A glutamate projects from a helix of the target, a STAS domain-containing protein from Pseudomonadota, placing a negative charge beside a hydrophobic patch and the edge of a strand. The binder facing this site is a nanobody. Its structures are modelled, and every gain or loss in binding is computed rather than measured.

Target sequence: MKLQIELTKFYTEKDELRFFMALREIPALKSIQGVGRSLIIDFDLRGLGRDSLLELIGILTRYQINLKPIGILAERSKFAWLKDKRWYWYGEMFGEQ

Starting nanobody: EVQLVESGGGLVQPGGSLRLSCAASGFTLSKYFMSWVRQAPGKGLEWIGRINILGIINYNPSLKSLVTISRDNSKNTLYLQMNSLRAEDTATYYCATGSGLDGIEGLEYWGQGTTVTVSS

The predicted pose of the binder on its target:
Amino acid sequence: MKLQIELTKFYTEKDELRFFMALREIPALKSIQGVGRSLIIDFDLRGLGRDSLLELIGILTRYQINLKPIGILAERSKFAWLKDKRWYWYGEMFGEQ
Amino acid sequence: EVQLVESGGGLVQPGGSLRLSCAASGFTLSKYFMSWVRQAPGKGLEWIGRINILGIINYNPSLKSLVTISRDNSKNTLYLQMNSLRAEDTATYYCATGSGLDGIEGLEYWGQGTTVTVSS
Repeated sequence: MKLQIELTKFYTEKDELRFFMALREIPALKSIQGVGRSLIIDFDLRGLGRDSLLELIGILTRYQINLKPIGILAERSKFAWLKDKRWYWYGEMFGEQ
Repeated sequence: EVQLVESGGGLVQPGGSLRLSCAASGFTLSKYFMSWVRQAPGKGLEWIGRINILGIINYNPSLKSLVTISRDNSKNTLYLQMNSLRAEDTATYYCATGSGLDGIEGLEYWGQGTTVTVSS
């Protein structure tokens, strides 16, 4: 499954490299490709577990990347837990703000 | 004596393909962000794409379908594959590197360029 996220500013070379190194640690990630200011991330959903998704959301949040694209995963029963209003991402991921 | 030398340019027919090379000497190419940039006659610089140290590539959205960037670390060489060429792709093509920040503004070290002419 391909997701498109919108990159924010990286302040140094190492800032950018840390972000991409962290993404590459996610086992379900098949490929990463940049297109302008967008990043296309291709995932194997069979290998995308709860812990891996928590790590992904944490990385994106730390880099102030909009979480709305991740919200589409909650349409699958496997990821319906994302919609629990107690998670810190709920407003950004599922809200209208 | 840091050098970037582009090669592989020349005359090609519309619809054709061409692979450009950028040979680096005096430094290890894979330790730097590397970019391809082109300049059509009488036009400004157009960024084509970039490969970072981890091998992750970012393309100009308008060119993504036409180009492929790759790197061969054993030859210390960057490549630009271009397909389905049109007259508007006629330009001088440069490889460049710099401080590693995004865009053309951070590019400090440039090759002399290789010229591609797309013509019947």

Numbering is sequential along each chain and follows no antibody scheme. At the start, binder R50 forms a salt bridge with that glutamate, target E16, while binder F33 rests against target E13, E16 and L17. In CDR2, I53, L54 and I56 together cover target L17, F20, M21, R24 and I32. Binder I57 and Y59 make backbone hydrogen bonds with target G34, and Y59 also with target G36.

Variant I56Q+Y59H is predicted to be deleterious relative to the starting design. It has no reliable pose, so only the old contacts can guide interpretation. Glutamine puts a polar amide where binder I56 meets target F20 and I32, and histidine replaces the tyrosine lying against target Q33. Either could be responsible.

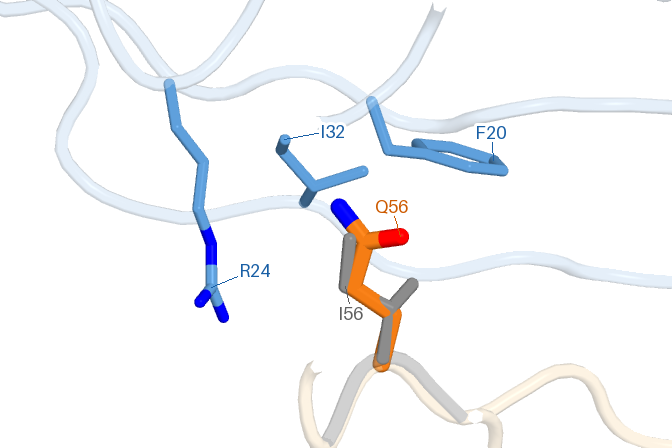
Binder I56Q overlaid on the earlier pose, with the old side chain gray, the new one orange, and target F20, R24 and I32 blue. Dashes in these pictures mark polar contacts in a single prediction; the text counts only contacts that most of the models share.

With N52L+I57V+Y59Q, predicted affinity decreases. Binder N52 only grazes the target helix, while I57 and Y59 pair with the strand edge. Backbone bonds can in principle survive side-chain changes, but the model cannot place this variant well enough to show whether they do.

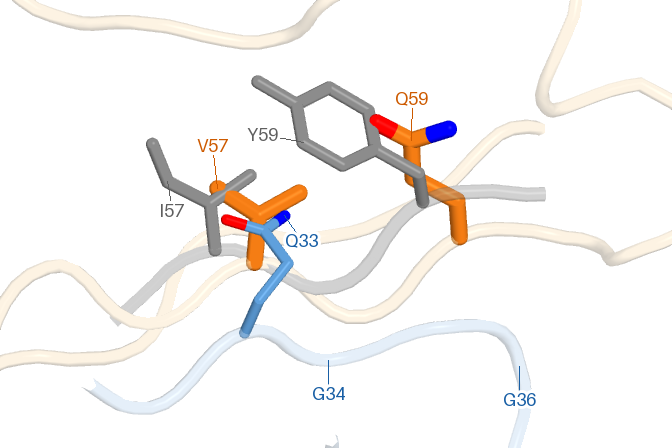
Binder Y59Q and I57V beside target Q33, G34 and G36.

Y59E+S99T+G100D is also predicted to be deleterious, and its pose is uncertain. It removes the ring against target Q33 and adds two carboxylates near a site containing target E13 and E16, so charge repulsion may contribute.

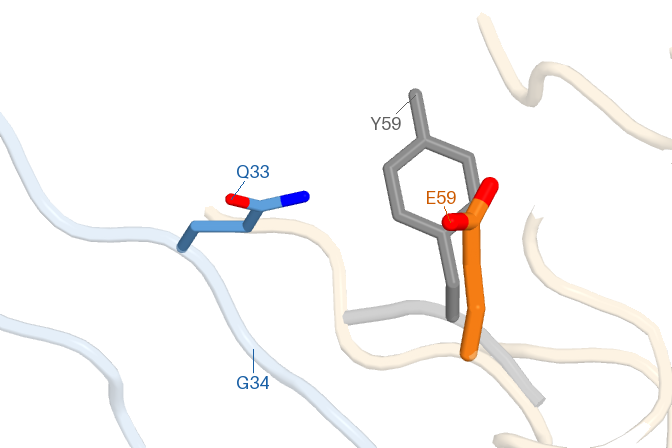
Binder Y59E with target Q33 and G34.

For I53V+N58F+G100Y, predicted affinity increases greatly, and this variant becomes the current lead. Binder V53 keeps the contact with target L17. F58 gives up the asparagine's hydrogen bond to the target G36 backbone but reaches target L7 and F20 while still touching G34. In CDR3, where glycine made no lasting contact, Y100 lies along target T12, E13 and E16 and hydrogen-bonds to E16. Both rings plausibly help by burying more surface, though their shares cannot be separated here.

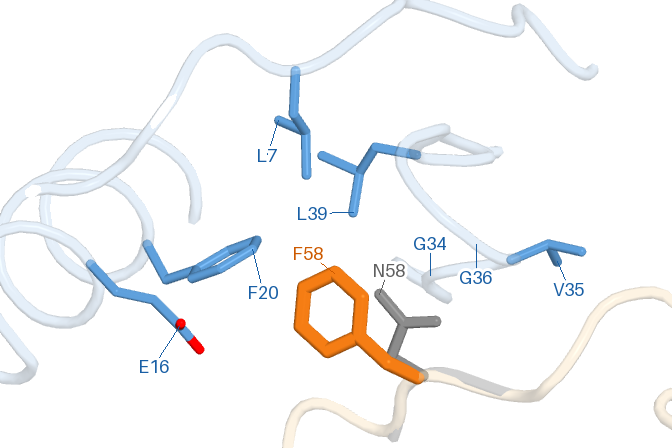
Binder N58F among target L7, F20, G34 and G36.

I56Q+F58Y is predicted to be strongly deleterious against the new lead, and no dependable pose emerges. Both mutations add polarity to side chains that touch target F20, and burying an amide or hydroxyl there without a partner could be costly.

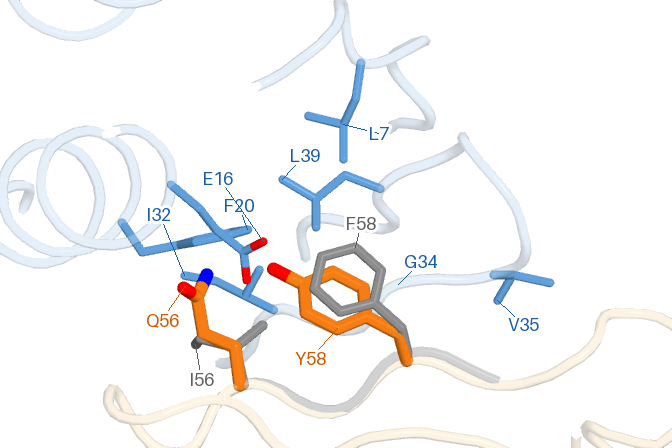
Binder F58Y and I56Q overlaid on the earlier pose, near target L7, F20 and I32.

Predicted affinity decreases sharply with F33Q+L54W, which also cannot be placed reliably. In the current lead, binder F33 only brushes target E13, whereas L54 fits against target L17, F20 and M21. Tryptophan may be too bulky there, although an effect of the glutamine cannot be excluded.

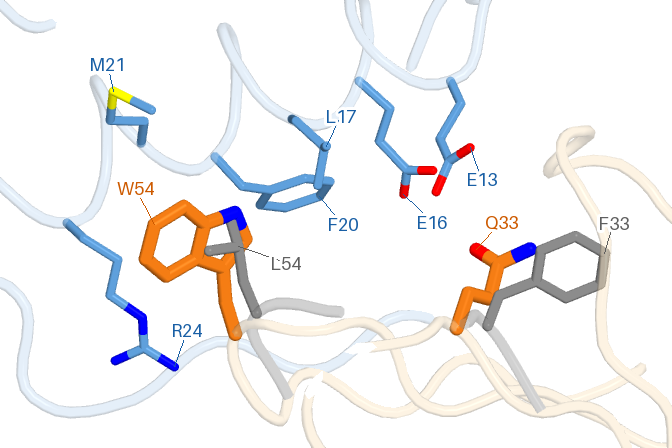
Binder L54W and F33Q along target E13, L17, F20 and M21.

F58N+I104T+E108D brings a large decrease in predicted affinity. Binder N58 regains its bond to the target G36 backbone but leaves target L7 and F20. Binder Y100 also loses target T12, E13 and its bond to E16, while K64 gains a bond to target Q33. Positions 104 and 108 make no stable contact before or after, but could influence the shape of CDR3.

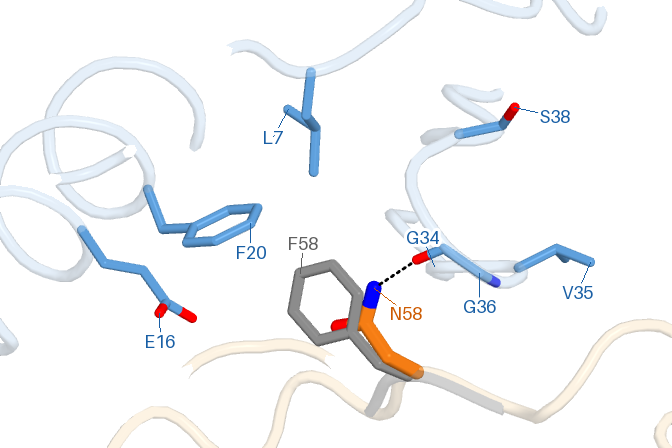
Binder F58N with target L7, F20, G34 and G36.

M34I+V53P is predicted to be strongly beneficial, and both mutations join F58 and Y100 in the current lead. The contacts explain little: binder position 34 stays off the target, P53 touches target L17 as valine did, and Y100 adds target Y11. Proline may stiffen CDR2, or isoleucine may adjust packing beneath the loops.

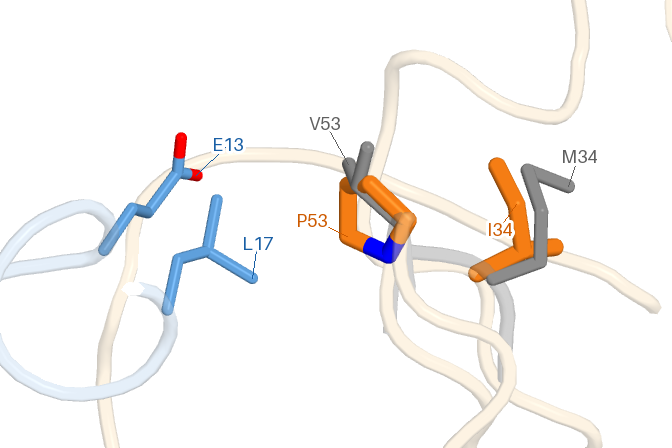
Binder V53P and M34I, shown with target E13 and L17.

With P53T+F58N+Y100G, predicted affinity decreases steeply. Binder T53 scarcely reaches target L17, and G100 abandons the tyrosine's whole footprint, from target F10 through E13 plus E16. Binder N58 bonds to the backbones of target V35 and G36, apparently too little to offset the lost packing.

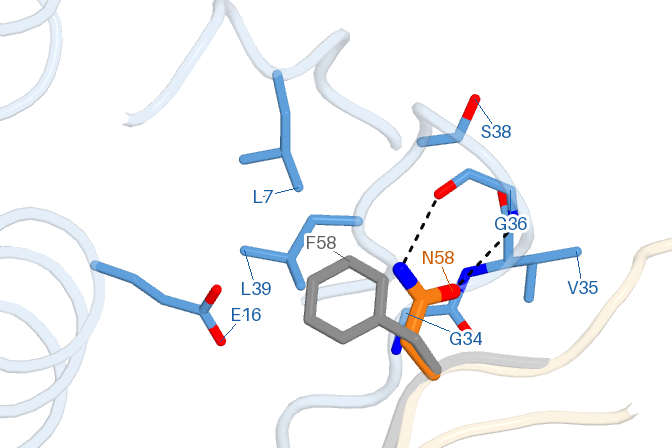
Binder F58N beside target L7, G34, V35 and G36.

F33E+F58Q is predicted to be highly deleterious. In this lead, binder F33 covers target E13, E16 and L17, so glutamate lands near two like charges and is probably repelled. Q58 trades target L7 and F20 for a backbone bond to target G36, and binder Y100 slips off target F10 and Y11.

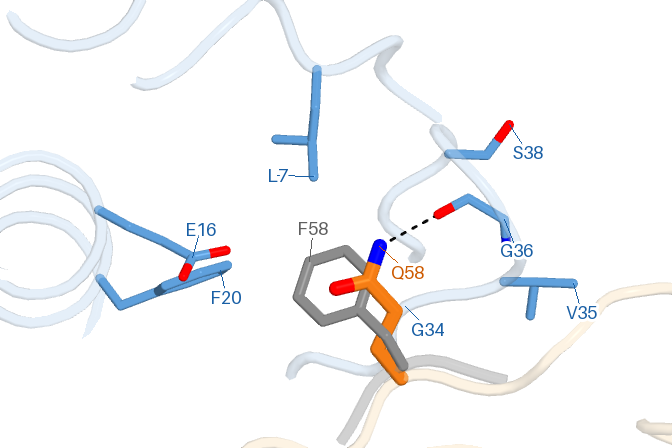
Binder F58Q among target L7, F20, G34 and G36.

P53I+F58N+Y100G greatly decreases predicted affinity. Binder I53 still touches target L17, but the packing of both rings is gone. This variant is the starting design plus M34I, which suggests that I34 alone cannot sustain the lead's advantage.

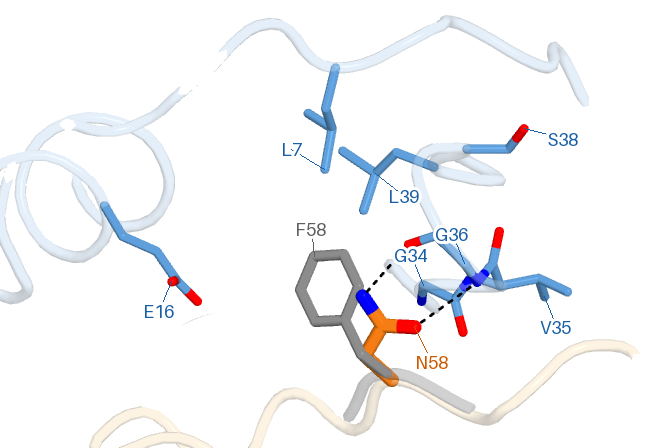
Binder F58N with target L7, V35, G36 and L39.

Y32N+F58N is likewise predicted to be strongly deleterious. Binder position 32 has no persistent contact with either side chain, so the likelier cause is the loss of F58 from target L7 and F20, though an indirect effect of Y32N remains possible. A new salt bridge from binder D102 to target R37 does not rescue the variant.

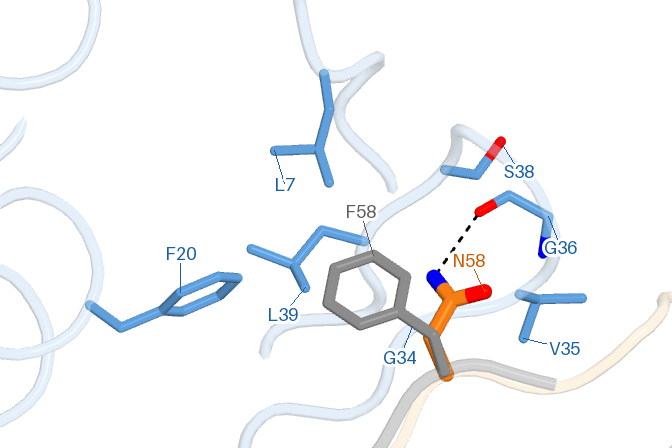
Binder F58N facing target L7, F20, G34 and S38.

For N52R+L54Y+Y59L, predicted affinity decreases markedly and the pose is unresolved. In the current lead, binder N52 hydrogen-bonds to target E16 and touches L17. Arginine has a suitable charge but may be too long, tyrosine may crowd the patch occupied by binder L54, and leucine removes the ring against target Q33.

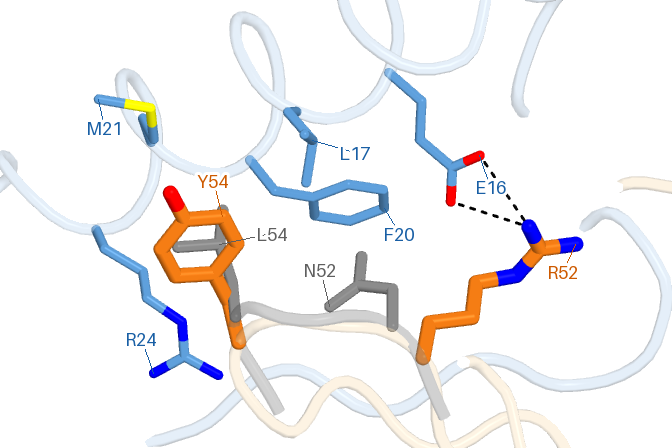
Binder L54Y and N52R near target E16, L17, F20 and M21.

F33Y+P53V+Y100G is predicted to be deleterious by a wide margin. Binder Y33 keeps target E13 and E16 but loses L17, which V53 still touches. G100 only skims target E13. The missing CDR3 ring could account for much of the decrease, so tyrosine at 33 cannot be judged alone.

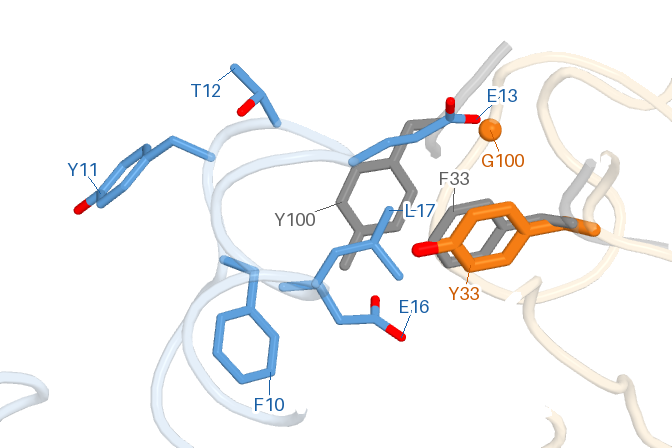
Binder Y100G and F33Y with target F10, Y11, T12, E13, E16 and L17.

With F33W+P53V+Y100G, predicted affinity again decreases greatly. Binder W33 meets only target E13, and G100 holds no contact. Binder N52 loses its hold on target E16 and L17, and F58 loses target L7, suggesting a shift across the interface.

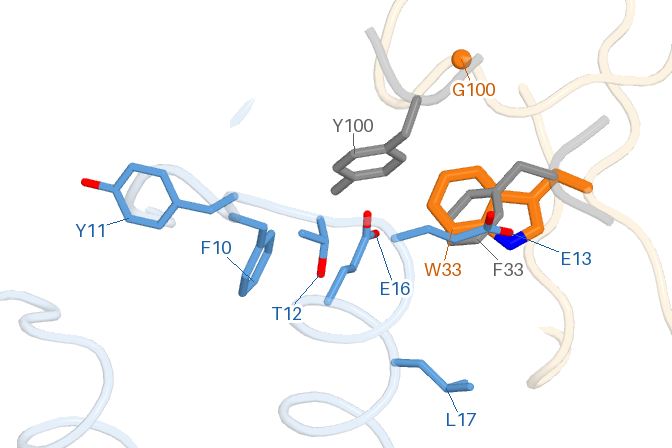
Binder Y100G and F33W beside target F10, Y11, T12, E13, E16 and L17.

F33D+P53V+Y100G is predicted to be strongly deleterious too. Binder D33 sits close to the carboxylates of target E13 and E16, probably adding repulsion to the loss of Y100. Binder L101 moves onto target F10, T12 and E16 without making up the difference.

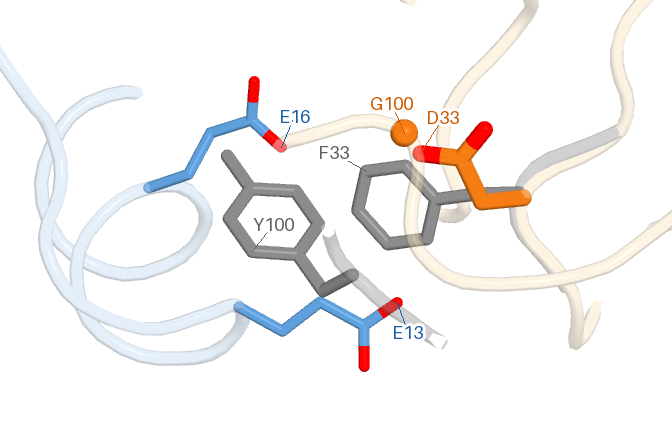
Binder Y100G and F33D near target E13 and E16, with the old binder overlaid on the new pose.

I34M+F58N+Y100G produces a large decrease in predicted affinity. Binder position 34 remains out of contact, N58 misses target L7 and F20, and the hydrogen bonds from binder 52 and 100 to target E16 disappear. Only P53 distinguishes this variant from the start, so the proline also appears insufficient alone.

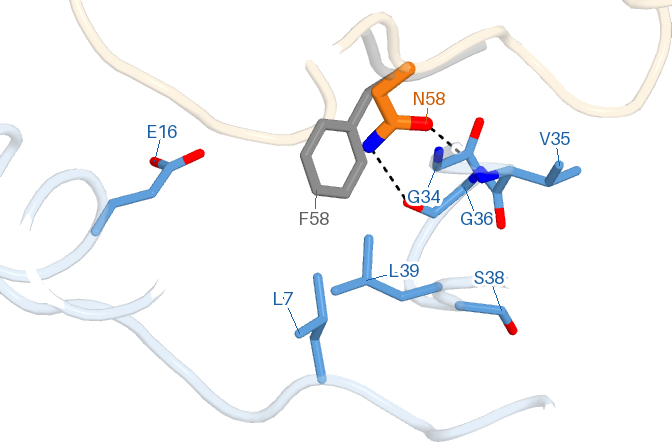
Binder F58N near target L7, E16, G34 and G36.

N52S+L54F+F58A is predicted to be highly deleterious and yields no trustworthy pose. Serine may fall short of target E16, phenylalanine may fit target L17, F20 and M21 less well than leucine, and alanine is probably too small to reach target L7 and F20.

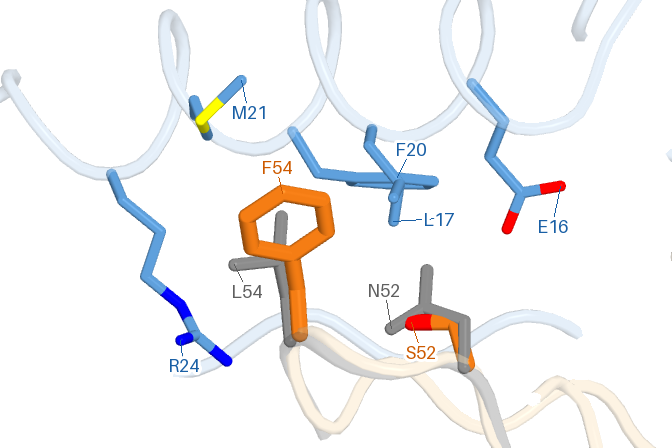
Binder L54F and N52S overlaid on the earlier pose, with target E16, L17, F20 and M21.

The best design overall is M34I+I53P+N58F+G100Y, with a confidently modelled interface and a predicted affinity far above that of the start.

Final nanobody: EVQLVESGGGLVQPGGSLRLSCAASGFTLSKYFISWVRQAPGKGLEWIGRINPLGIIFYNPSLKSLVTISRDNSKNTLYLQMNSLRAEDTATYYCATGSYLDGIEGLEYWGQGTTVTVSS

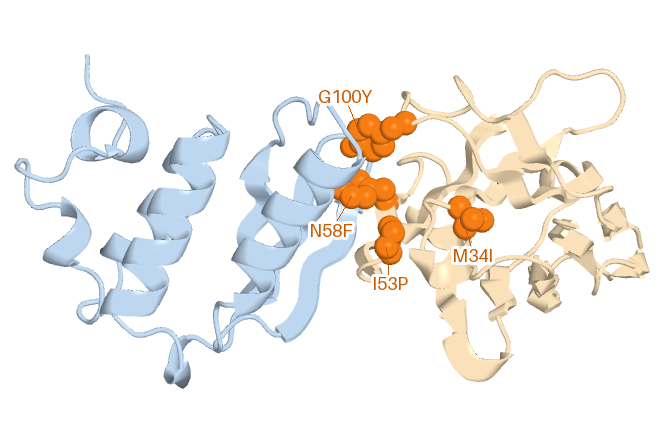
The final complex, with the target pale blue, the binder pale orange, and the side chains of M34I, I53P, N58F and G100Y as orange spheres.

The predictions favor a binder that pairs with the target's strand edge and covers the neighboring surface with well-fitted nonpolar and aromatic side chains. Binder I57 and Y59 supply the backbone pairing around target G34 and G36, supported by framework P61 and K64 at target V35. Phenylalanine is preferred at binder 58, against target L7 and F20. Tyrosine is preferred at 100, where it spans target F10 through E13 and joins binder R50 and N52 in bonding to target E16. Binder F33, P53, L54 and I56 cover the helix around target L17, F20 and M21. P53 and the noncontacting I34 are best kept together, since their predicted benefit arises as a pair.

The predictions disfavor acidic residues at binder 33, polar or small residues at 58, and glycine at 100. Variants with aromatics at 54, glutamine at 56, or a replacement for N52 or Y59 also fare worse and lack a reliable pose. Each of these mutations comes with others, so the cautions are inferences, best supported for the loss of F58 or Y100.